Reading the interface of a minibinder against a DUF1896 protein

The starting design is a 94-residue helical minibinder that rests its first and fifth helices against a DUF1896 domain-containing protein from Bacteroidales. All structures and outcomes described here are a structural model's predictions, plausible but unverified by measurement.

Target sequence: MATKTKTTVIELSYFRLSLLSYLRDTHPDKATDHNFIAVRGDAAAETYSQAIKAGHTHDYAEEASSKVLYEGLYFSTYRTLVTILWEEFSEEIPPSQAEGIAMELLPCLTGTIQKYSLSDDFADTPEYNQFYTELTGEIQILLENGL

Starting binder sequence: DREIRRIRKKINQRLKRFFMFLEILAERKGNDDLLDFVAEFDDDEIEKMDDEDIEDLVRELEERFPDHDRIKSLVKFFKRKYRRLKEELKELER

Predicted starting complex, target first:
């Protein structure tokens, strides 16, 4: 039996499971993309291993692997939609339904979302206010017409 | 008092966002008439708008763009937020 395969799978599963848990909360549309999770999780595990092999601390290795694991995922359009529903539509939509409705809205808003260059620090840019405002207007129209 | 000033600030914030809604819409659709309308107001004018100015603004938008579905939707959204804040002010002033 190839013991390397079982040991490697256990170590790789930690990073894959961490990514899966994060995606369920922040990018649920990506949480079913098992190839993406496997590829990204394995890259983060390799980064961790190489940092330890190079003599770095576990804190350093964890930070480096986390950067690889979550690159391009720090900003969440889904969480932005949930926030908009809570802040702007609380009279129309019970707050407990916001996460489910945001999931339904996400594919309807792709055309608007793709006009923006989303990055990991996008929430800190001036373009975020325009993004939030444009999405709010589109959501208003979608709710008037029914989902 | 402090609570009344807070609500007046919220009204002004909603007004600034409303102008941003209109500007984005005008740019996305290439609506030069709406761009010209928005450009008539600078930040200082928007900051100084009182209730009468806001009501005149809404009326003018409805008169100049009576059949524009997206403008109507944005006006409806703004009027809802503005009306709620005005009701809060009425209760505090009683």
């Amino acid at each position: 039996m190839a013991t390397k395969t079982k040991t490697t799978v256990i170590e790789l599963s930690y990073f894959r499971l961490s990514l899966l848990s994060y995606l369920r909360d922040t990018h649920p549309d990506k949480a079913t993309d098992h190839n993406f999770i496997a590829v990204r999780g394995d890259a983060a595990a390799e980064t961790y291993s190489q940092a330890i092999k190079a003599g770095h601390t576990h804190d350093y290795a964890e930070e480096a692997s986390s950067k690889v694991l979550y690159e391009g995922l720090y900003f969440s359009t889904y969480r932005t939609l949930v926030t908009i529903l809570w802040e702007e539509f609380s009279e129309e939509i019970p707050p407990s339904q916001a996460e489910g409705i945001a999931m339904e809205l996400l594919p309807c808003l792709t055309g608007t979302i793709q006009k923006y260059s989303l990055s990991d620090d996008f929430a800190d840019t001036p373009e975020y206010n325009q993004f939030y405002t444009e999405l709010t207007g589109e959501i208003q129209i979608l709710l008037e017409n029914g989902l | 008092d402090r609570e009344i000033r807070r609500i007046r600030k919220k009204i002004n914030q909603r007004l600034k966002r409303f102008f941003m809604f209109l500007e984005i819409l005008a740019e996305r659709k290439g609506n030069d008439d709406l761009l010209d309308f928005v450009a008539e107001f600078d930040d200082d004018e928007i900051e100084k708008m009182d209730d009468e100015d806001i009501e005149d603004l809404v009326r003018e938008l409805e008169e100049r763009f009576p059949d524009h579905d997206r403008i109507k939707s944005l006006v409806k959204f703004f009027k809802r937020k503005y009306r709620r804040l005005k009701e809060e002010l009425k209760e505090l002033e009683r």

The target offers a mostly helical surface rich in glutamate. The binder's helix 1 lies along the target's Asn129 to Glu134, while helix 5 reaches from Glu88 and Glu92 across to Gln140 and Glu144. Binder residues Phe21 and Phe77 sit in the middle, surrounded by arginines and lysines. Each variant is compared with the reference, the best design up to that point, which is initially the starting design.

The first variant is R70Y+F77Y. The binder's Arg70 forms a salt bridge with the target's Glu138 and leans on Ile141, while Phe77 packs against the target's Phe89, Thr136 and Gln140. The variant is predicted to underperform the reference. The model cannot place it confidently, so there are no new contacts to read. Losing a charge pair or pushing a hydroxyl into a packed site could each be responsible.

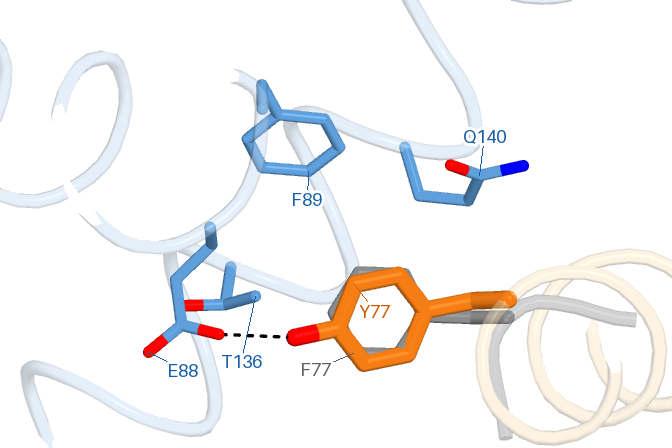
F77Y beside the target's Glu88, Phe89, Thr136 and Gln140, with the old side chain gray, the new one orange and target residues blue. These views use one predicted model apiece and draw its polar contacts as dashes; the discussion ignores those that don't recur across predictions.

R17Q changes a single arginine on helix 1 that lies against the target's Tyr132. For binding, this substitution is predicted to be very harmful, and no reliable binding arrangement emerges. Arginine can lay its long chain and flat, charged tip against an aromatic ring. Glutamine is shorter and neutral, and probably supplies neither that reach nor the attraction to an acidic surface.

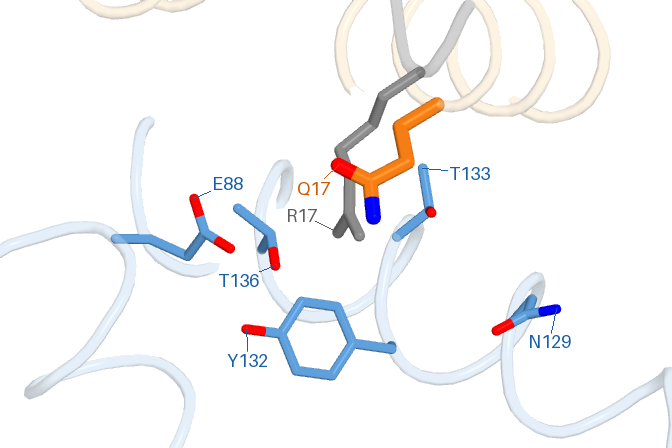
R17Q with the target's Glu88, Asn129, Tyr132, Thr133 and Thr136.

R17Y+R70Y+L74E+F77I alters the binder's Arg17, Arg70 and Phe77 along with Leu74, which just grazes the target's Gly137. The calculations predict much weaker binding and leave the binder's placement uncertain. Removing two positive charges and adding a negative one plausibly suits this acidic site poorly, though no single substitution can be blamed.

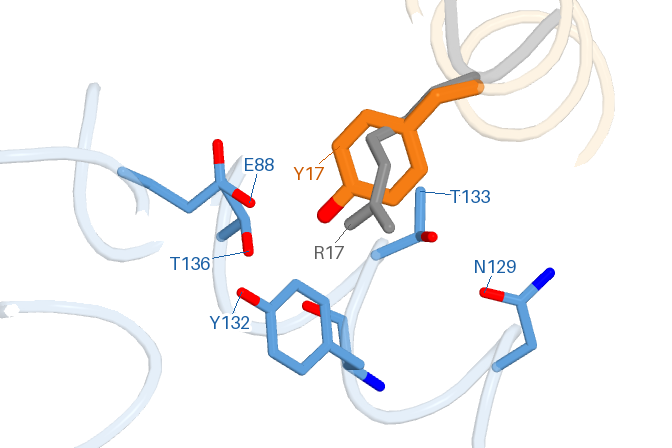
R17Y, overlaid on the reference's pose, with the target's Glu88, Asn129, Tyr132, Thr133 and Thr136.

R28L+R70K+K76M+R84N changes the charged rim. The binder's Arg28 pairs with the target's Glu134, hydrogen-bonds to Tyr116 and lies against the like-charged Lys115. Arg70, Lys76 and Arg84 pair with the target's Glu138, Glu144 and Glu91, respectively. The variant ranks far below the reference in prediction, without a dependable pose. Any relief from repulsion at Lys115 is likely outweighed by the lost salt bridges.

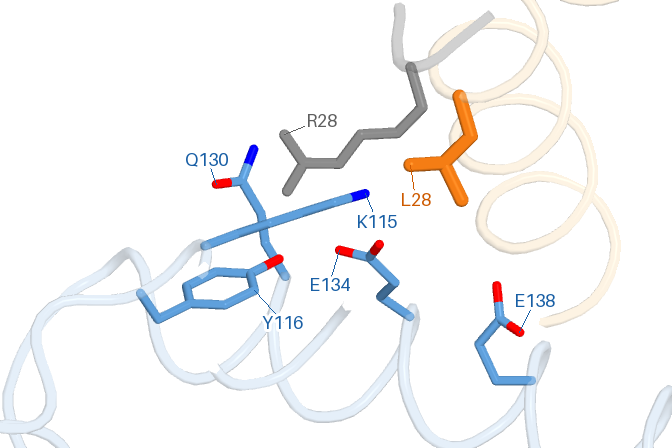
R28L with the target's Lys115, Tyr116, Gln130, Glu134 and Glu138.

Next comes R17K+I24N+R80E+K81R. Besides Arg17, it replaces Ile24, which packs on the target's Gln130, Thr133 and Glu134; Arg80, which pairs with Glu92 and hydrogen-bonds to Gln140; and Lys81, which holds the backbone of Glu88. The set is expected to be severely harmful to binding, and the model settles on no pose. Glutamate at 80 would face another acid, and asparagine at 24 would make a greasy contact polar, so there are several suspects.

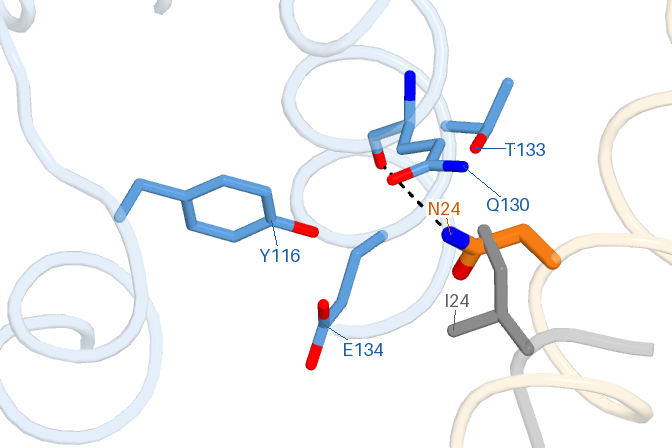
I24N with the target's Tyr116, Gln130, Thr133 and Glu134.

R14K+R80M replaces the binder's Arg14, which pairs with the target's Glu88, and Arg80, the partner of Glu92 and Gln140. Binding is predicted to weaken sharply, and the docking is again uncertain. Lysine keeps the charge at 14, whereas methionine cannot form a salt bridge. That makes position 80 the likelier cause, although the pair is not separated.

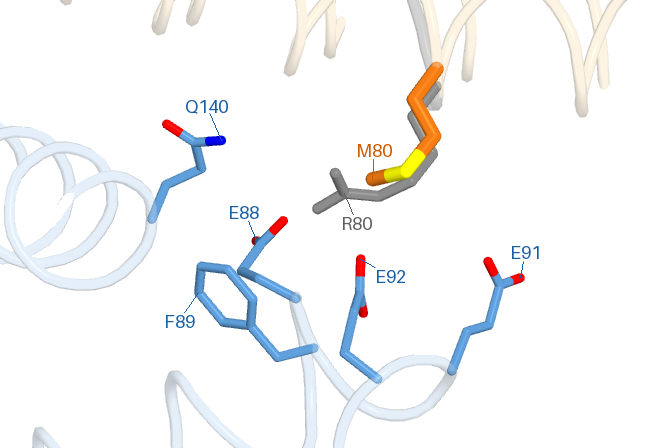
R80M with the target's Glu88, Phe89, Glu91, Glu92 and Gln140.

K72Q changes a helix 5 lysine that has no persistent contact with the target. In the model it far outperforms the reference, and it is carried forward. Gln72 makes no steady contact either. Elsewhere, the binder's Phe21 shifts from the target's Thr136 to Glu134 and Ile141, and Ser73 packs against Glu144, while the salt bridges of Arg14 and Lys76 disappear. These exchanges do not clearly explain the gain; an indirect effect on how helix 5 sits is one possibility.

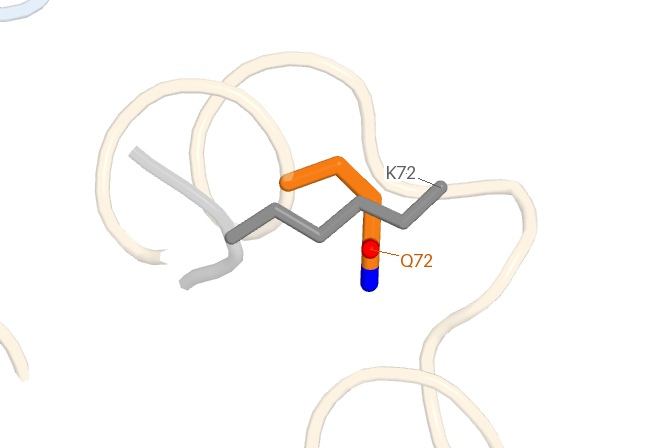
K72Q, with no target residue near enough to draw.

I24L+R70K+K81F+R94S is built on this new reference. The binder's Ile24 and Arg70 have their earlier partners, Lys81 now pairs with the target's Glu91 and Glu92, and Arg94 has no lasting contact. The predicted effect on binding is strongly harmful, with no trustworthy pose. Placing phenylalanine among glutamates sacrifices charge pairing and may account for much of this, but the other substitutions could contribute.

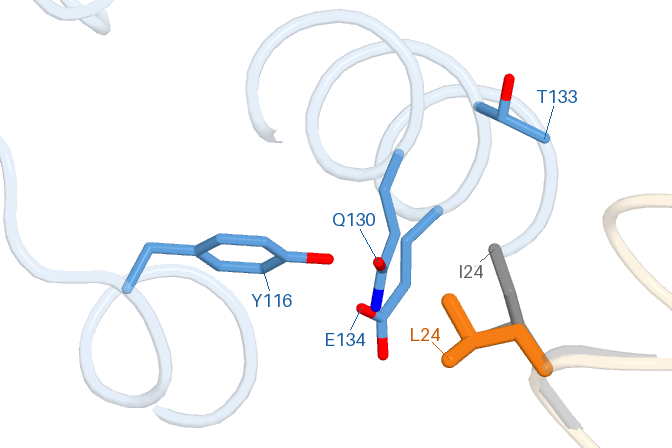
I24L, overlaid on the reference's pose, with the target's Tyr116, Gln130, Thr133 and Glu134.

R70A+F77L shortens two side chains. The binder's Arg70 meets the target's Glu138 and Ile141, and Phe77 at this stage touches Phe89, Glu92, Gln140 and Glu144. Computed binding is much weaker, and the binder finds no convincing seat. Alanine gives up both reach and charge, and leucine covers less surface than an aromatic ring, so helix 5 probably loses support in two places.

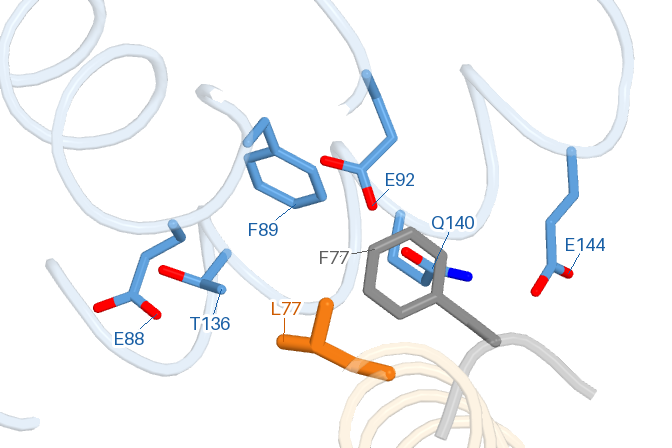
F77L with the target's Glu88, Phe89, Glu92, Thr136, Gln140 and Glu144.

M20L+K29E changes the binder's Met20, which rests on the target's Asn129 and Thr133, and Lys29, which has no steady partner. The variant is predicted to outperform the reference and replaces it. Leu20 touches only Thr133, and Glu29 stays free of the target. The binder's Arg14 regains Glu88 and Ser73 hydrogen-bonds to Gln140 and Glu144, while Phe21 leaves Ile141 and Arg28 loses its bond to Tyr116. Leucine, less flexible than methionine, may seat helix 1 more neatly, but the credit belongs to the pair.

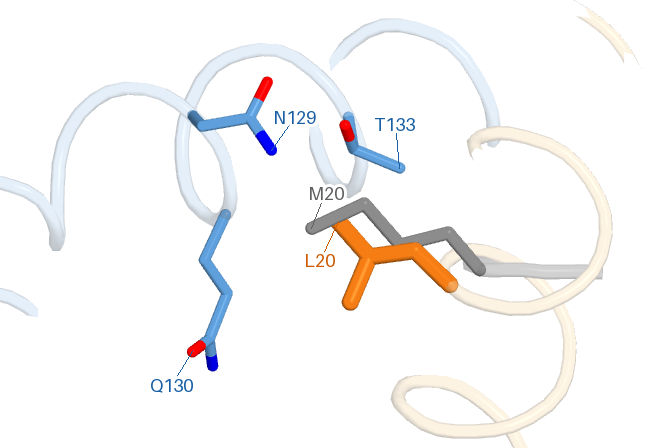
M20L with the target's Asn129, Gln130 and Thr133.

R5E+L20M+D42S+R70K restores methionine where Leu20 touches the target's Thr133, and changes Arg70, still paired with Glu138. The binder's Arg5 and Asp42 make no regular contact. For binding, the set is predicted to be highly harmful. Met20 still touches Thr133, and Lys70 keeps Ile141 but loses Glu138, which the binder's Arg28 picks up. Arg17 loses a hydrogen bond to the target's Asn129, and Ile24 leaves Gln130 and Thr133. A loosened helix 1 may be the cost, despite some new packing by helix 5.

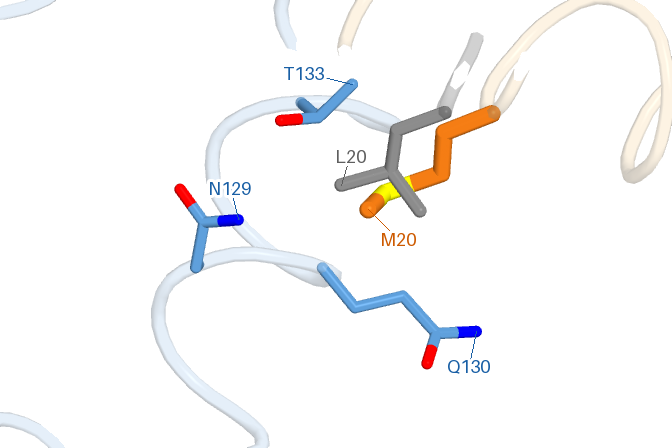
L20M with the target's Asn129, Gln130 and Thr133.

F41Y adds a hydroxyl to a binder loop residue with no sustained target contact. It is predicted to leave binding essentially unchanged, and is not kept. Tyr41 also stays off the target, which probably explains why so modest a change matters little.

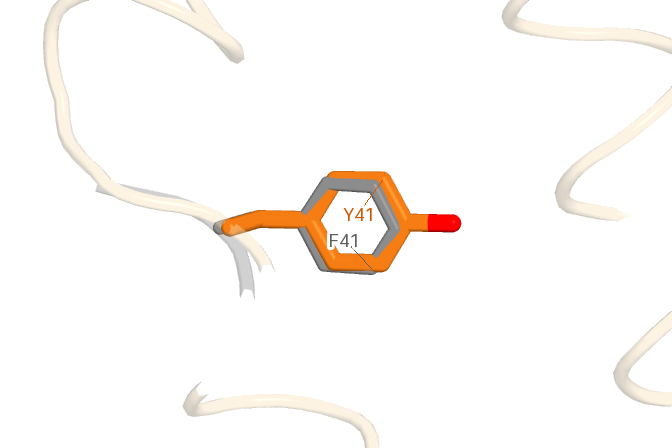
F41Y, with no target residue within drawing range.

L20Y+F21E+L74K+F77Y changes the center of the binder's contact face. Leu20 touches the target's Thr133; Phe21 covers Thr133, Thr136 and Gly137; Leu74 meets Gly137; and Phe77 lies on Glu88, Phe89, Thr136 and Gln140. The variant falls far short of the reference in prediction and cannot be docked with confidence. Charges at 21 and 74 would be costly to bury against glycine and threonine, which offer no opposite charge, and the tyrosines may add crowding.

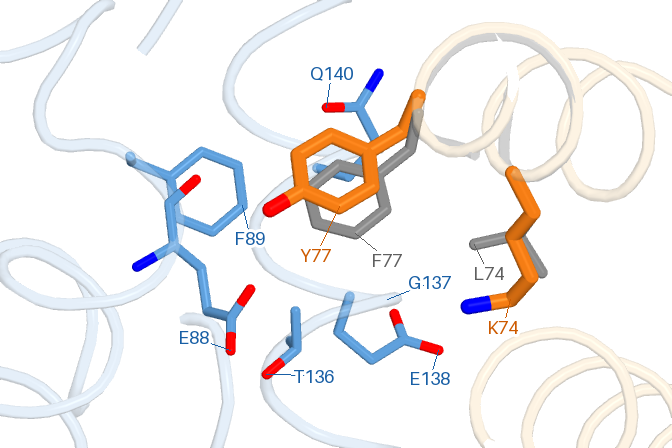
F77Y and L74K, overlaid on the reference's pose, with the target's Glu88, Phe89, Thr136, Gly137, Glu138 and Gln140.

I4V+I24L+S73A+L74I makes small changes in shape and polarity. The binder's Ile4 has no steady contact, Ile24 touches the target's Gln130, Thr133 and Glu134, Ser73 hydrogen-bonds to Gln140 and Glu144, and Leu74 touches Gly137. The set is predicted to benefit binding and becomes the reference. Ala73 keeps a backbone hydrogen bond with Gln140 and packs on Ile141 and Glu144, while Ile74 extends from Gly137 to Gln140 and Ile141. Leu24 keeps Gln130 and Glu134, and Val4 remains uninvolved. The binder's Phe21 returns to Ile141, and Arg28 takes over Glu138 from Arg70. Closer nonpolar packing around the target's Ile141 is a plausible reason, though no substitution is isolated. Notice that I24L also appeared in a much weaker variant: a group's outcome does not judge each member.

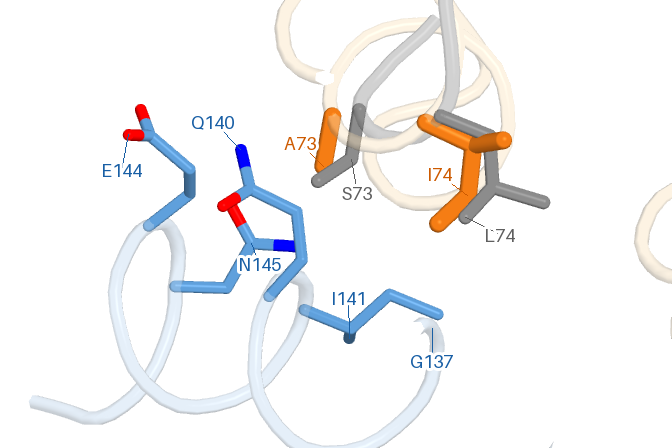
S73A and L74I with the target's Gly137, Gln140, Ile141, Glu144 and Asn145.

E45D+K48R changes two residues on the binder's helix 3, neither in steady contact with the target. Predicted binding stays about the same, so the reference stands. Both replacements keep their charge and remain clear of the target, so a small effect is unsurprising.

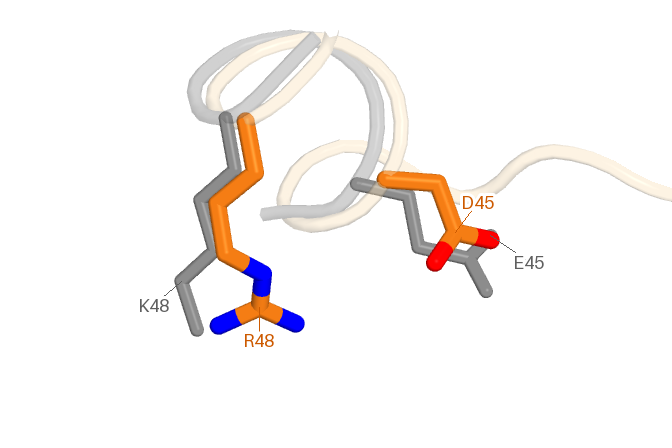
E45D and K48R, with no target residue close enough to show.

L20M+L24F+D69H+F77W replaces the binder's Leu20, on the target's Gln130 and Thr133; Leu24, on Gln130 and Glu134; Asp69, which brushes Asn145; and Phe77, on Glu88, Phe89, Thr136 and Gln140. The model puts this variant far behind the reference and gives it no credible pose. Larger rings at 24 and 77 may hold the helices off the target, although the other two substitutions cannot be excluded.

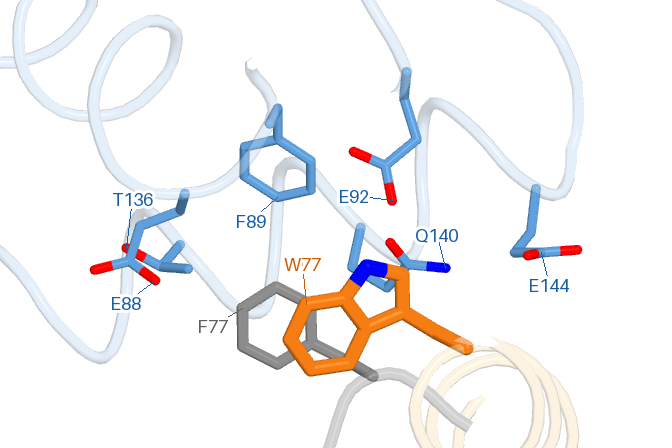
F77W with the target's Glu88, Phe89, Glu92, Thr136, Gln140 and Glu144.

The best design overall carries I4V+M20L+I24L+K29E+K72Q+S73A+L74I. It is predicted to bind far better than the starting design, and its interface is modelled with confidence.

Final binder sequence: DREVRRIRKKINQRLKRFFLFLELLAEREGNDDLLDFVAEFDDDEIEKMDDEDIEDLVRELEERFPDHDRIQAIVKFFKRKYRRLKEELKELER

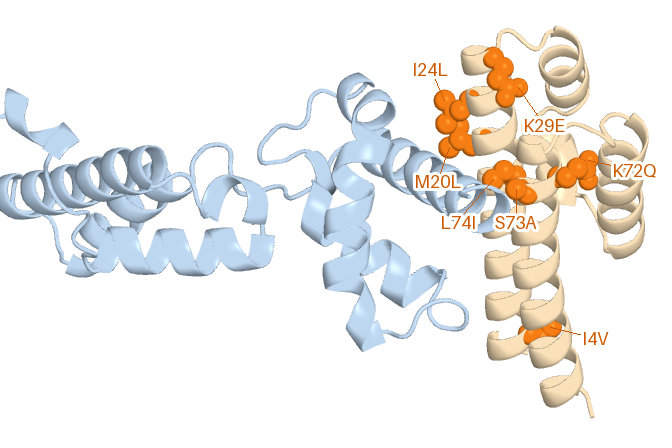
The final complex, with the target pale blue, the binder pale orange and side chains that differ from the start as orange spheres.

Against this target, the predictions favor a compact nonpolar center with a positively charged rim. In the center, the binder's Leu20 and Leu24 cover the target's Gln130, Thr133 and Glu134. Phe21, Ala73 and Ile74 gather around Ile141, and Phe77 reaches Phe89 and Thr136. At the rim, the binder's Arg14 and Lys81 pair with Glu88, Arg84 with Glu91, Arg80 with Glu92, Lys76 with Glu144, and Arg28 with Glu134 and Glu138.

The predictions favor keeping Arg17 against the target's Tyr132, the one interface residue tested alone, and neutral glutamine over lysine at binder position 72, for reasons that remain unclear. They also favor retaining Arg70 and Phe77: every variant that changes either fares worse, though always with other substitutions present. With the same caution about grouped changes, they argue against charges or larger rings in the center, and against neutral or acidic replacements for the basic residues that face the target's glutamates.